Variants of a minibinder against 5-hydroxyisourate hydrolase

The target was 5-hydroxyisourate hydrolase from Pseudomonadota: MAETSKAEGGRLTTHVLDTATGRPAAGLSIELYRVDDDGRTHLKTVVTNADGRCDAPLLAGAEFRTGEYELVFAAGDYLRRQGLGLPEPAFLDSVPIRFGMAEPVHYHVPLLISPYGYSTYRGS

The starting binder was: QEPLRVRFEGYDEERGHTVRVTMRAPASISPELFKRDFAREMEALREYEPEPSETILRLTREAFEEMLRLIREAQQ

Folding the sequences together gives this model.
């Protein structure tokens, strides 16, 4: 008789903002890895939509597992497509963010980037 | 010179766990450009991110201030 289906499960989301323009970073490629003692395993690659978000959570429902993860943002490719005339090598190319998810709750890990740097945090 | 990196952590009572803010930038960045980009970062956080906590906003400002100090120090 218990209704266990009402509990929120874990999920992982991200959001990429272009702080040089103040707008979402659309069309930016993101790779997701699970990290183990032996290395990392690629789980999926997604591309941000017009709002700088993913169309679906990166992990949700049965896909969600606690553990250590890494998001790798293809910031250099995005910034070059903006036509900025970046130096070679550019300051940012790939931006890896490694983090842990210890509980089956919502984790939001946004990235705020410009040609000159980035910031990130855990939002939820 | 090596890129600059700061990381601030704090317990977020609104969320009930520790949150972390990481910021990275080249030591050669213009302080004026860095300040402009940060002003845009704060605008973007409020406009496009779901409600950041007061702790995240405070840590982000602290990371910015420390980064700005390091930038100026690296450039004399």

All structures here were computer models, and every effect on binding was predicted by scoring them rather than measured.

Step 1. The replacement D37E, in the binder's first helix, left the score about level. Asp37 had made a hydrogen bond to target Ser114, whereas the longer glutamate rested against target Tyr116. Nearby, binder Arg40 stopped packing against target Ala20. The exchange of contacts apparently brought no net benefit, and the starting design remained the parent sequence.

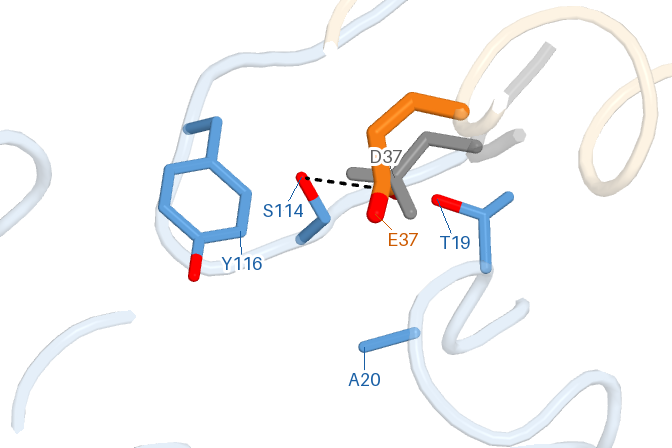
D37E with target Thr19, Ala20, Ser114 and Tyr116, showing the old side chain in gray, the new one in orange and target residues in blue. These views use one predicted model apiece and draw its polar contacts as dashes; only those that persist from model to model count as bonds in the text.

Step 2. R24Y, in the binder's second strand, made no appreciable difference to predicted binding. Arginine and tyrosine both lay against target Tyr118 and formed a backbone hydrogen bond with it. Strand pairing of this kind uses main-chain atoms, so it can survive a considerable change of side chain. Arg24 stayed.

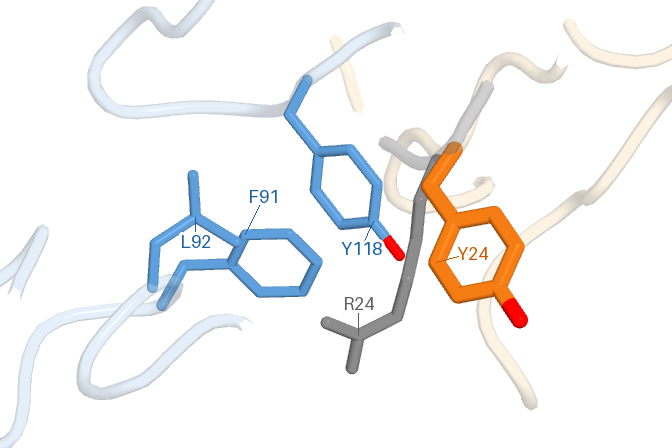
R24Y beside target Phe91, Leu92 and Tyr118.

Step 3. With Y48R, in the first helix, the binder was predicted to bind more weakly. Tyr48 had packed against target Leu17 and Pro24, with a backbone hydrogen bond to target Arg53. The arginine could not be placed reliably, so its contacts were uncertain. A flexible, charged chain was plausibly a poor substitute for a flat ring on that nonpolar patch, and the replacement was dropped.

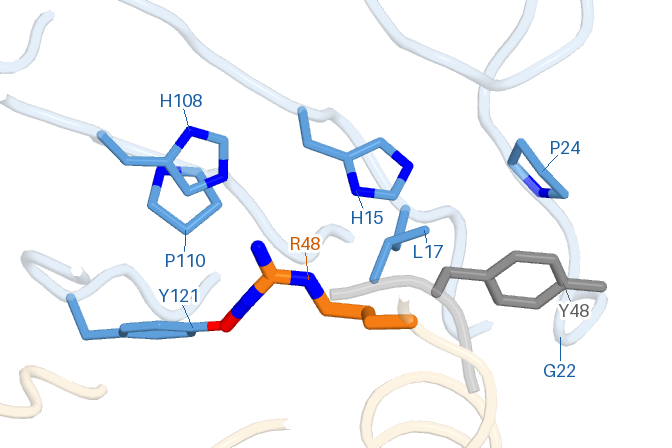
Y48R among target residues including His15, Leu17, Pro24 and His108.

Step 4. Y48H, at the same position, scored on a par with the parent sequence. Histidine preserved the packing against target Leu17 and Pro24 and the backbone hydrogen bond to Arg53, adding another to target His15. Taken with the arginine result, this suggested that the patch suited an aromatic ring, though not necessarily tyrosine. The parent sequence kept Tyr48.

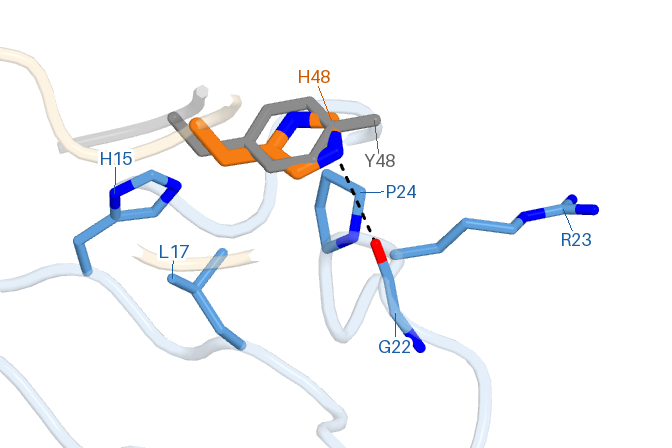
Y48H with target His15, Leu17, Gly22, Arg23 and Pro24.

Step 5. I56M, in the second helix, was inferior by the score. Ile56 had sat against target Tyr121, while the model left the methionine's position unresolved. Both residues are hydrophobic, so the difference may have come from shape, since branched isoleucine has less freedom to lose on settling against a ring. Ile56 was retained.

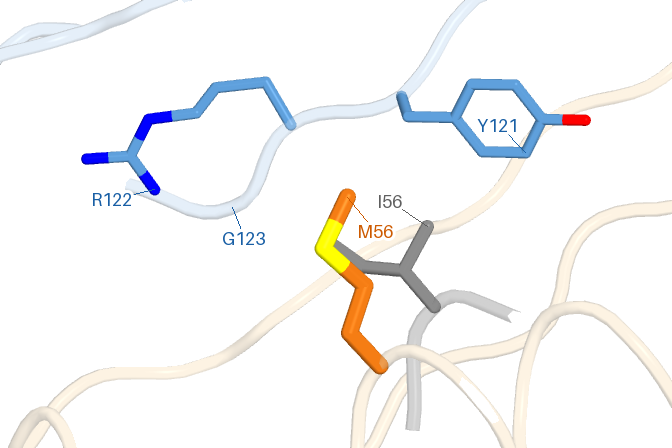
I56M near target Tyr121, Arg122 and Gly123.

Step 6. Making E49L, in the loop after the first helix, gave a variant predicted to bind more weakly. Glu49 had formed hydrogen bonds to target His15 and His108 and also packed against His15. No dependable placement emerged for leucine, but its hydrocarbon side chain cannot form such bonds in any orientation. That was the likely cost, and Glu49 stayed.

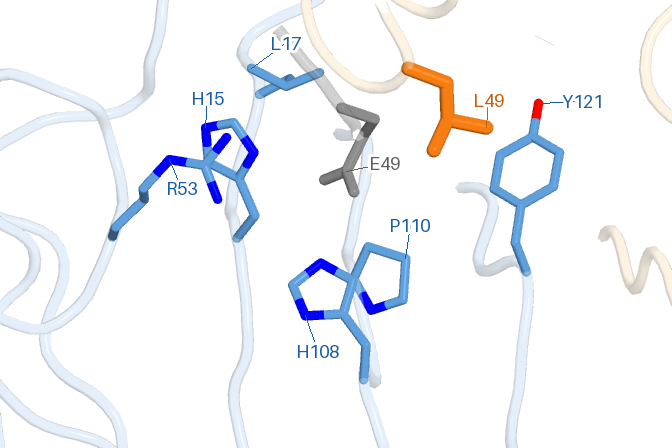
E49L among target residues including His15, Arg53, His108 and Tyr121.

Step 7. V19Y, in the second strand, was neither superior nor inferior by the score. Val19 had only grazed target Arg122, and the tyrosine had no well-defined position. Nothing indicated that the larger ring had found a useful surface, and it was not carried forward.

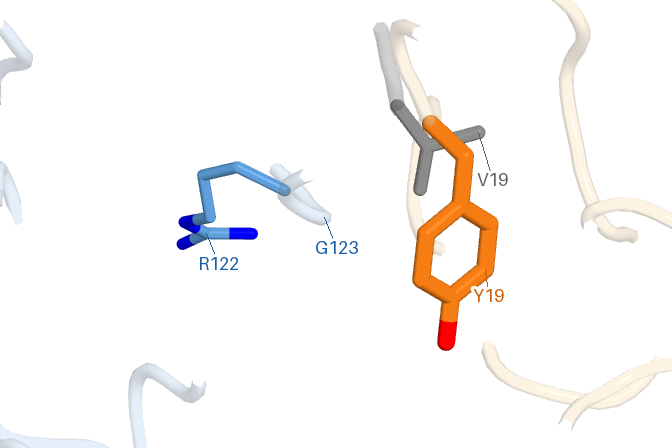
V19Y next to target Arg122 and Gly123.

Step 8. Predicted binding was essentially unchanged by L33F in the first helix. Leu33 had leaned on target Tyr116, whereas phenylalanine made no consistent contact with the target. Elsewhere, binder Glu49 gained a hydrogen bond to target Tyr121. The loss and the gain may have offset each other, and the parent sequence kept leucine.

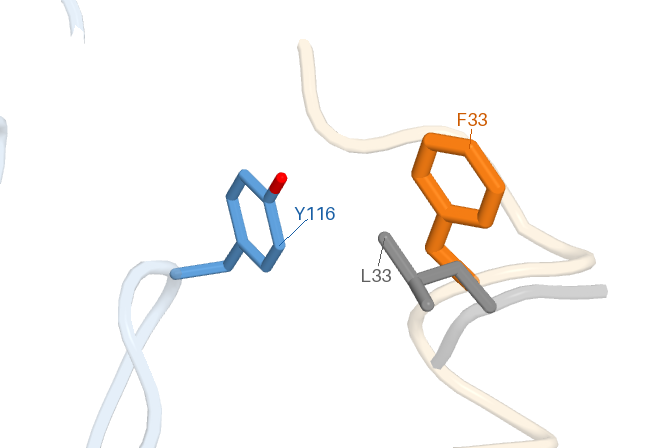
L33F and target Tyr116.

Step 9. T22V, in the second strand, scored about the same as the parent sequence. With either residue, the contact was a main-chain hydrogen bond to target Thr120. Threonine and valine have similar branched shapes and both suit strands, so the hydroxyl group seemed to matter little here. Thr22 was left in place.

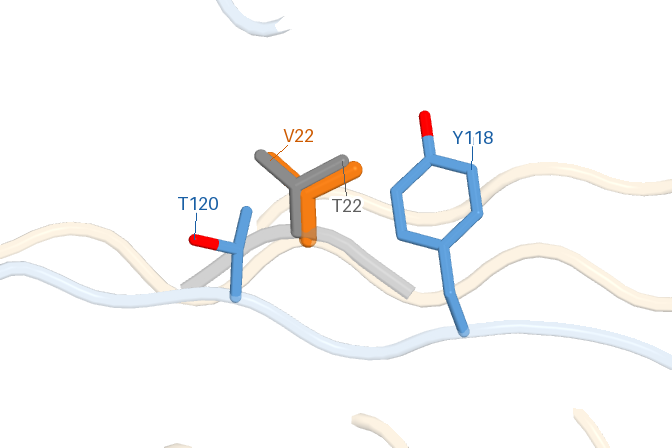
T22V with target Tyr118 and Thr120.

Step 10. The A44M variant, altered in the first helix, was predicted to bind more tightly. Alanine had reached only target Leu17, while methionine also lay against Asp18, Thr19, Gly22 and Arg23. Binder Arg40 shifted its packing from target Ala20 to Gly22 and gained a hydrogen bond to the backbone of target Thr19, although binder Glu41 lost its contact with that threonine. The long, adaptable side chain probably filled space that a methyl group had left empty. A44M entered the parent sequence.

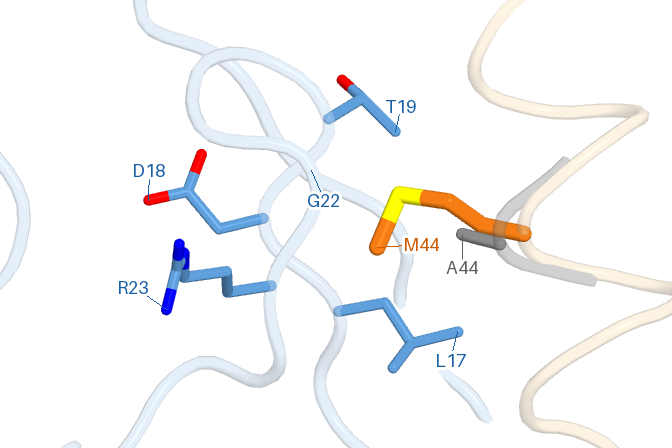
A44M with target Leu17, Asp18, Thr19, Gly22 and Arg23.

Step 11. R24Y, now tested alongside Met44, again left the score about where it was. Tyrosine kept the packing and backbone bond with target Tyr118 and this time also reached target Phe91 and Leu92. Binder Arg5 gained a hydrogen bond to Tyr118 as well. The contacts did not explain why these additions brought no predicted benefit, and Arg24 remained.

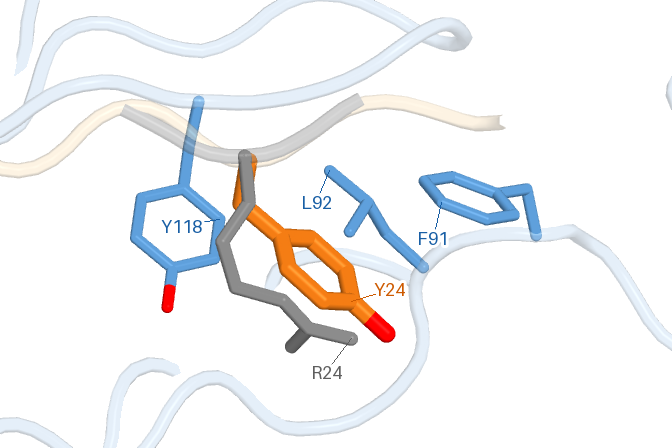
R24Y in the Met44 background, with target Phe91, Leu92 and Tyr118.

Step 12. With R40T, in the first helix, the binder was predicted to bind about as tightly as before. Arg40 had hydrogen-bonded to the backbone of target Thr19 and Ala20 and packed against Thr19 and Gly22. Threonine retained only the packing against Thr19. The arginine's bonds may have been worth little overall, as often happens when water competes for the same groups. The replacement was not adopted.

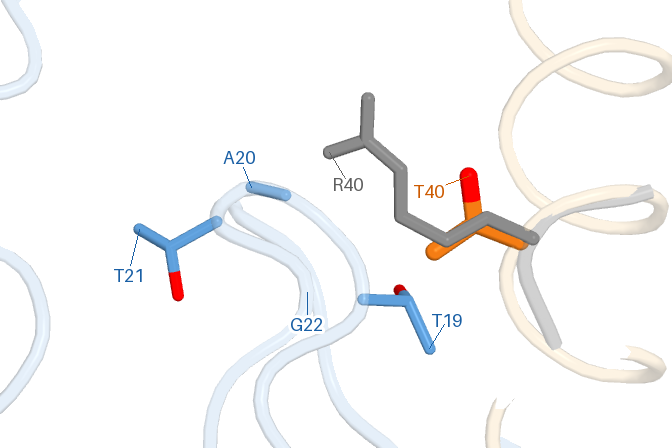
R40T beside target Thr19, Ala20, Thr21 and Gly22.

Step 13. M44Q was inferior to the parent sequence by the score. Glutamine still touched target Leu17, Thr19 and Gly22, but gave up packing against Asp18 and Arg23, instead hydrogen-bonding to the Arg23 backbone. Neighboring contacts also moved: among other changes, binder Glu49 lost its hydrogen bond to target His15 and took over the backbone bond to target Arg53 from binder Tyr48. Since methionine outscored both alanine and glutamine, this helix position seemed to favor length combined with nonpolar character. Met44 stayed.

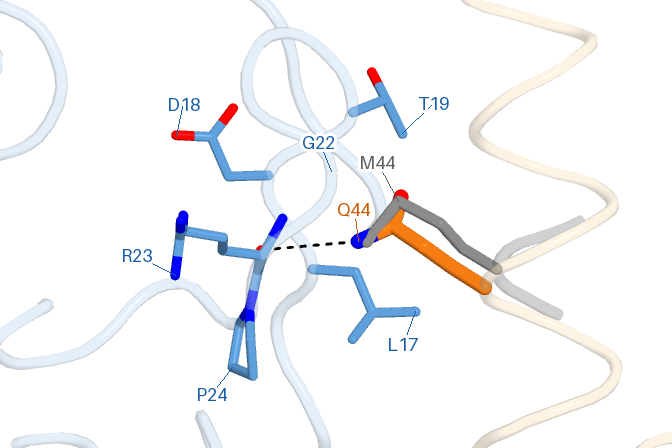
M44Q with target Leu17, Asp18, Thr19, Gly22, Arg23 and Pro24.

Step 14. R20W, in the second strand, produced a binder predicted to bind far more tightly. Arg20 had contributed only a main-chain hydrogen bond with target Arg122. Tryptophan preserved it and spread across target Phe99, Val109, Thr120, Tyr121 and Arg122. Covering this partly hydrophobic surface with a broad indole ring was the likeliest source of the large gain, and removing a positive charge near Arg122 may also have helped. R20W was carried forward with A44M.

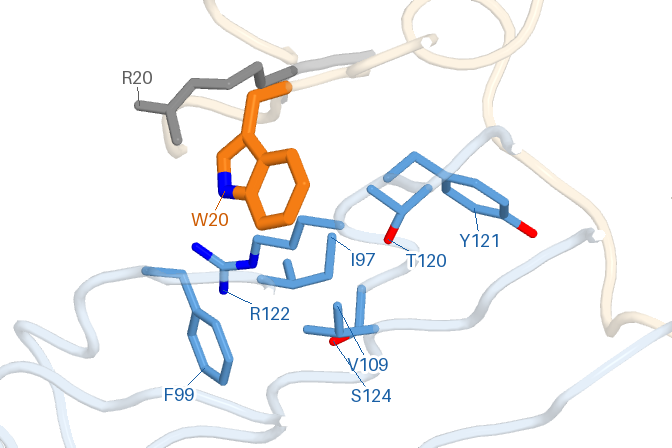
R20W among target residues including Phe99, Val109, Thr120, Tyr121 and Arg122.

Step 15. T18P, earlier in the same strand, was superior by the score. The position's own contact, a backbone hydrogen bond to target Arg122, did not change. Binder His17 traded a hydrogen bond to target Arg122 for one to Ser124, while binder Arg15 lost its bond to the target Gly123 backbone and its packing against Ser124. These shifts did not clearly account for the gain. Proline restricts the backbone and may have held this stretch in a suitable shape. T18P joined the parent sequence.

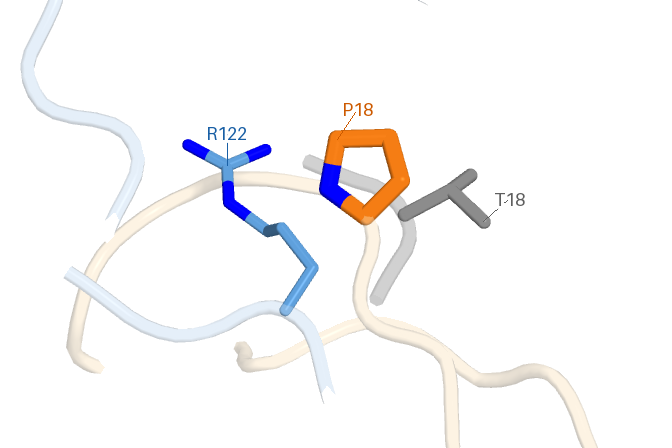
T18P and target Arg122.

Step 16. The charge reversal R15E, in the loop before the second strand, had no clear effect on predicted binding. Arg15 by now only brushed target Ser124, and glutamate did the same. The position was probably too peripheral for its charge to matter, and the parent sequence kept arginine.

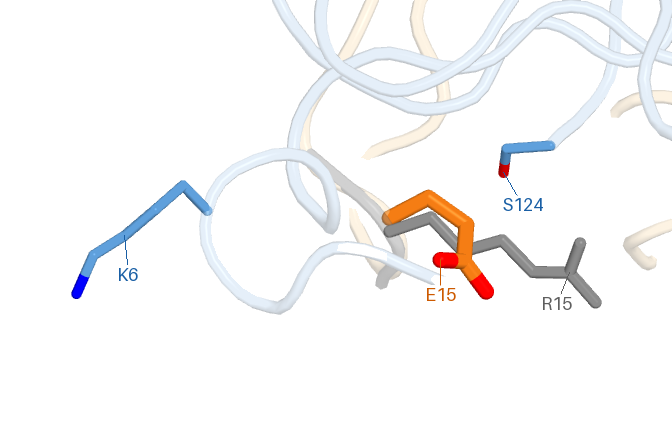
R15E with target Lys6 and Ser124.

Step 17. After P52V, in the loop between the helices, the binder was predicted to bind more tightly. Proline had scarcely reached target Tyr121, whereas valine packed against it. Binder Glu49 also gained a salt bridge with target Arg53, packing against His108 and a hydrogen bond to Tyr121. The benefit could have come from the new nonpolar contact, from a loop better able to position Glu49, or from both. The replacement was kept.

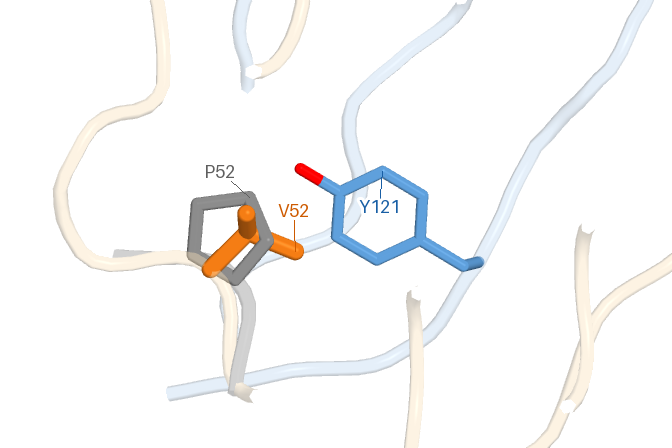
P52V and target Tyr121.

The best design of the series carried T18P/R20W/A44M/P52V. It was predicted to bind far more tightly than the starting design, and its interface was modelled with confidence.

Its sequence was: QEPLRVRFEGYDEERGHPVWVTMRAPASISPELFKRDFAREMEMLREYEPEVSETILRLTREAFEEMLRLIREAQQ

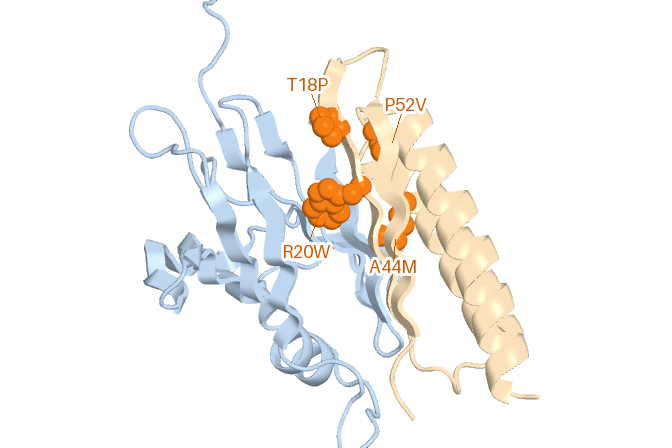
The whole final complex, with the target in pale blue, the binder in pale orange and the side chains that differ from the start as orange spheres.

Overall, the predictions favored a binder strand paired through the backbone at positions 20, 22 and 24 with target Arg122, Thr120 and Tyr118. Along that strand they strongly preferred a large aromatic residue, tryptophan, at position 20, facing target Phe99 and Val109, and they also preferred proline at 18. In the first helix they favored a long nonpolar side chain at 44 and a ring at 48, both against target Leu17. Beyond it they favored glutamate at 49 for target His15, Arg53 and His108, and branched hydrophobic residues at 52 and 56 against target Tyr121.

The replacements tried at binder positions 15, 19, 22, 24, 33, 37 and 40 made little difference, even when contacts came or went. The choices to avoid, according to the predictions, were a tiny or polar residue such as alanine or glutamine at 44, arginine at 20 or 48, leucine in place of the hydrogen-bonding glutamate at 49, proline at 52 and flexible methionine at 56.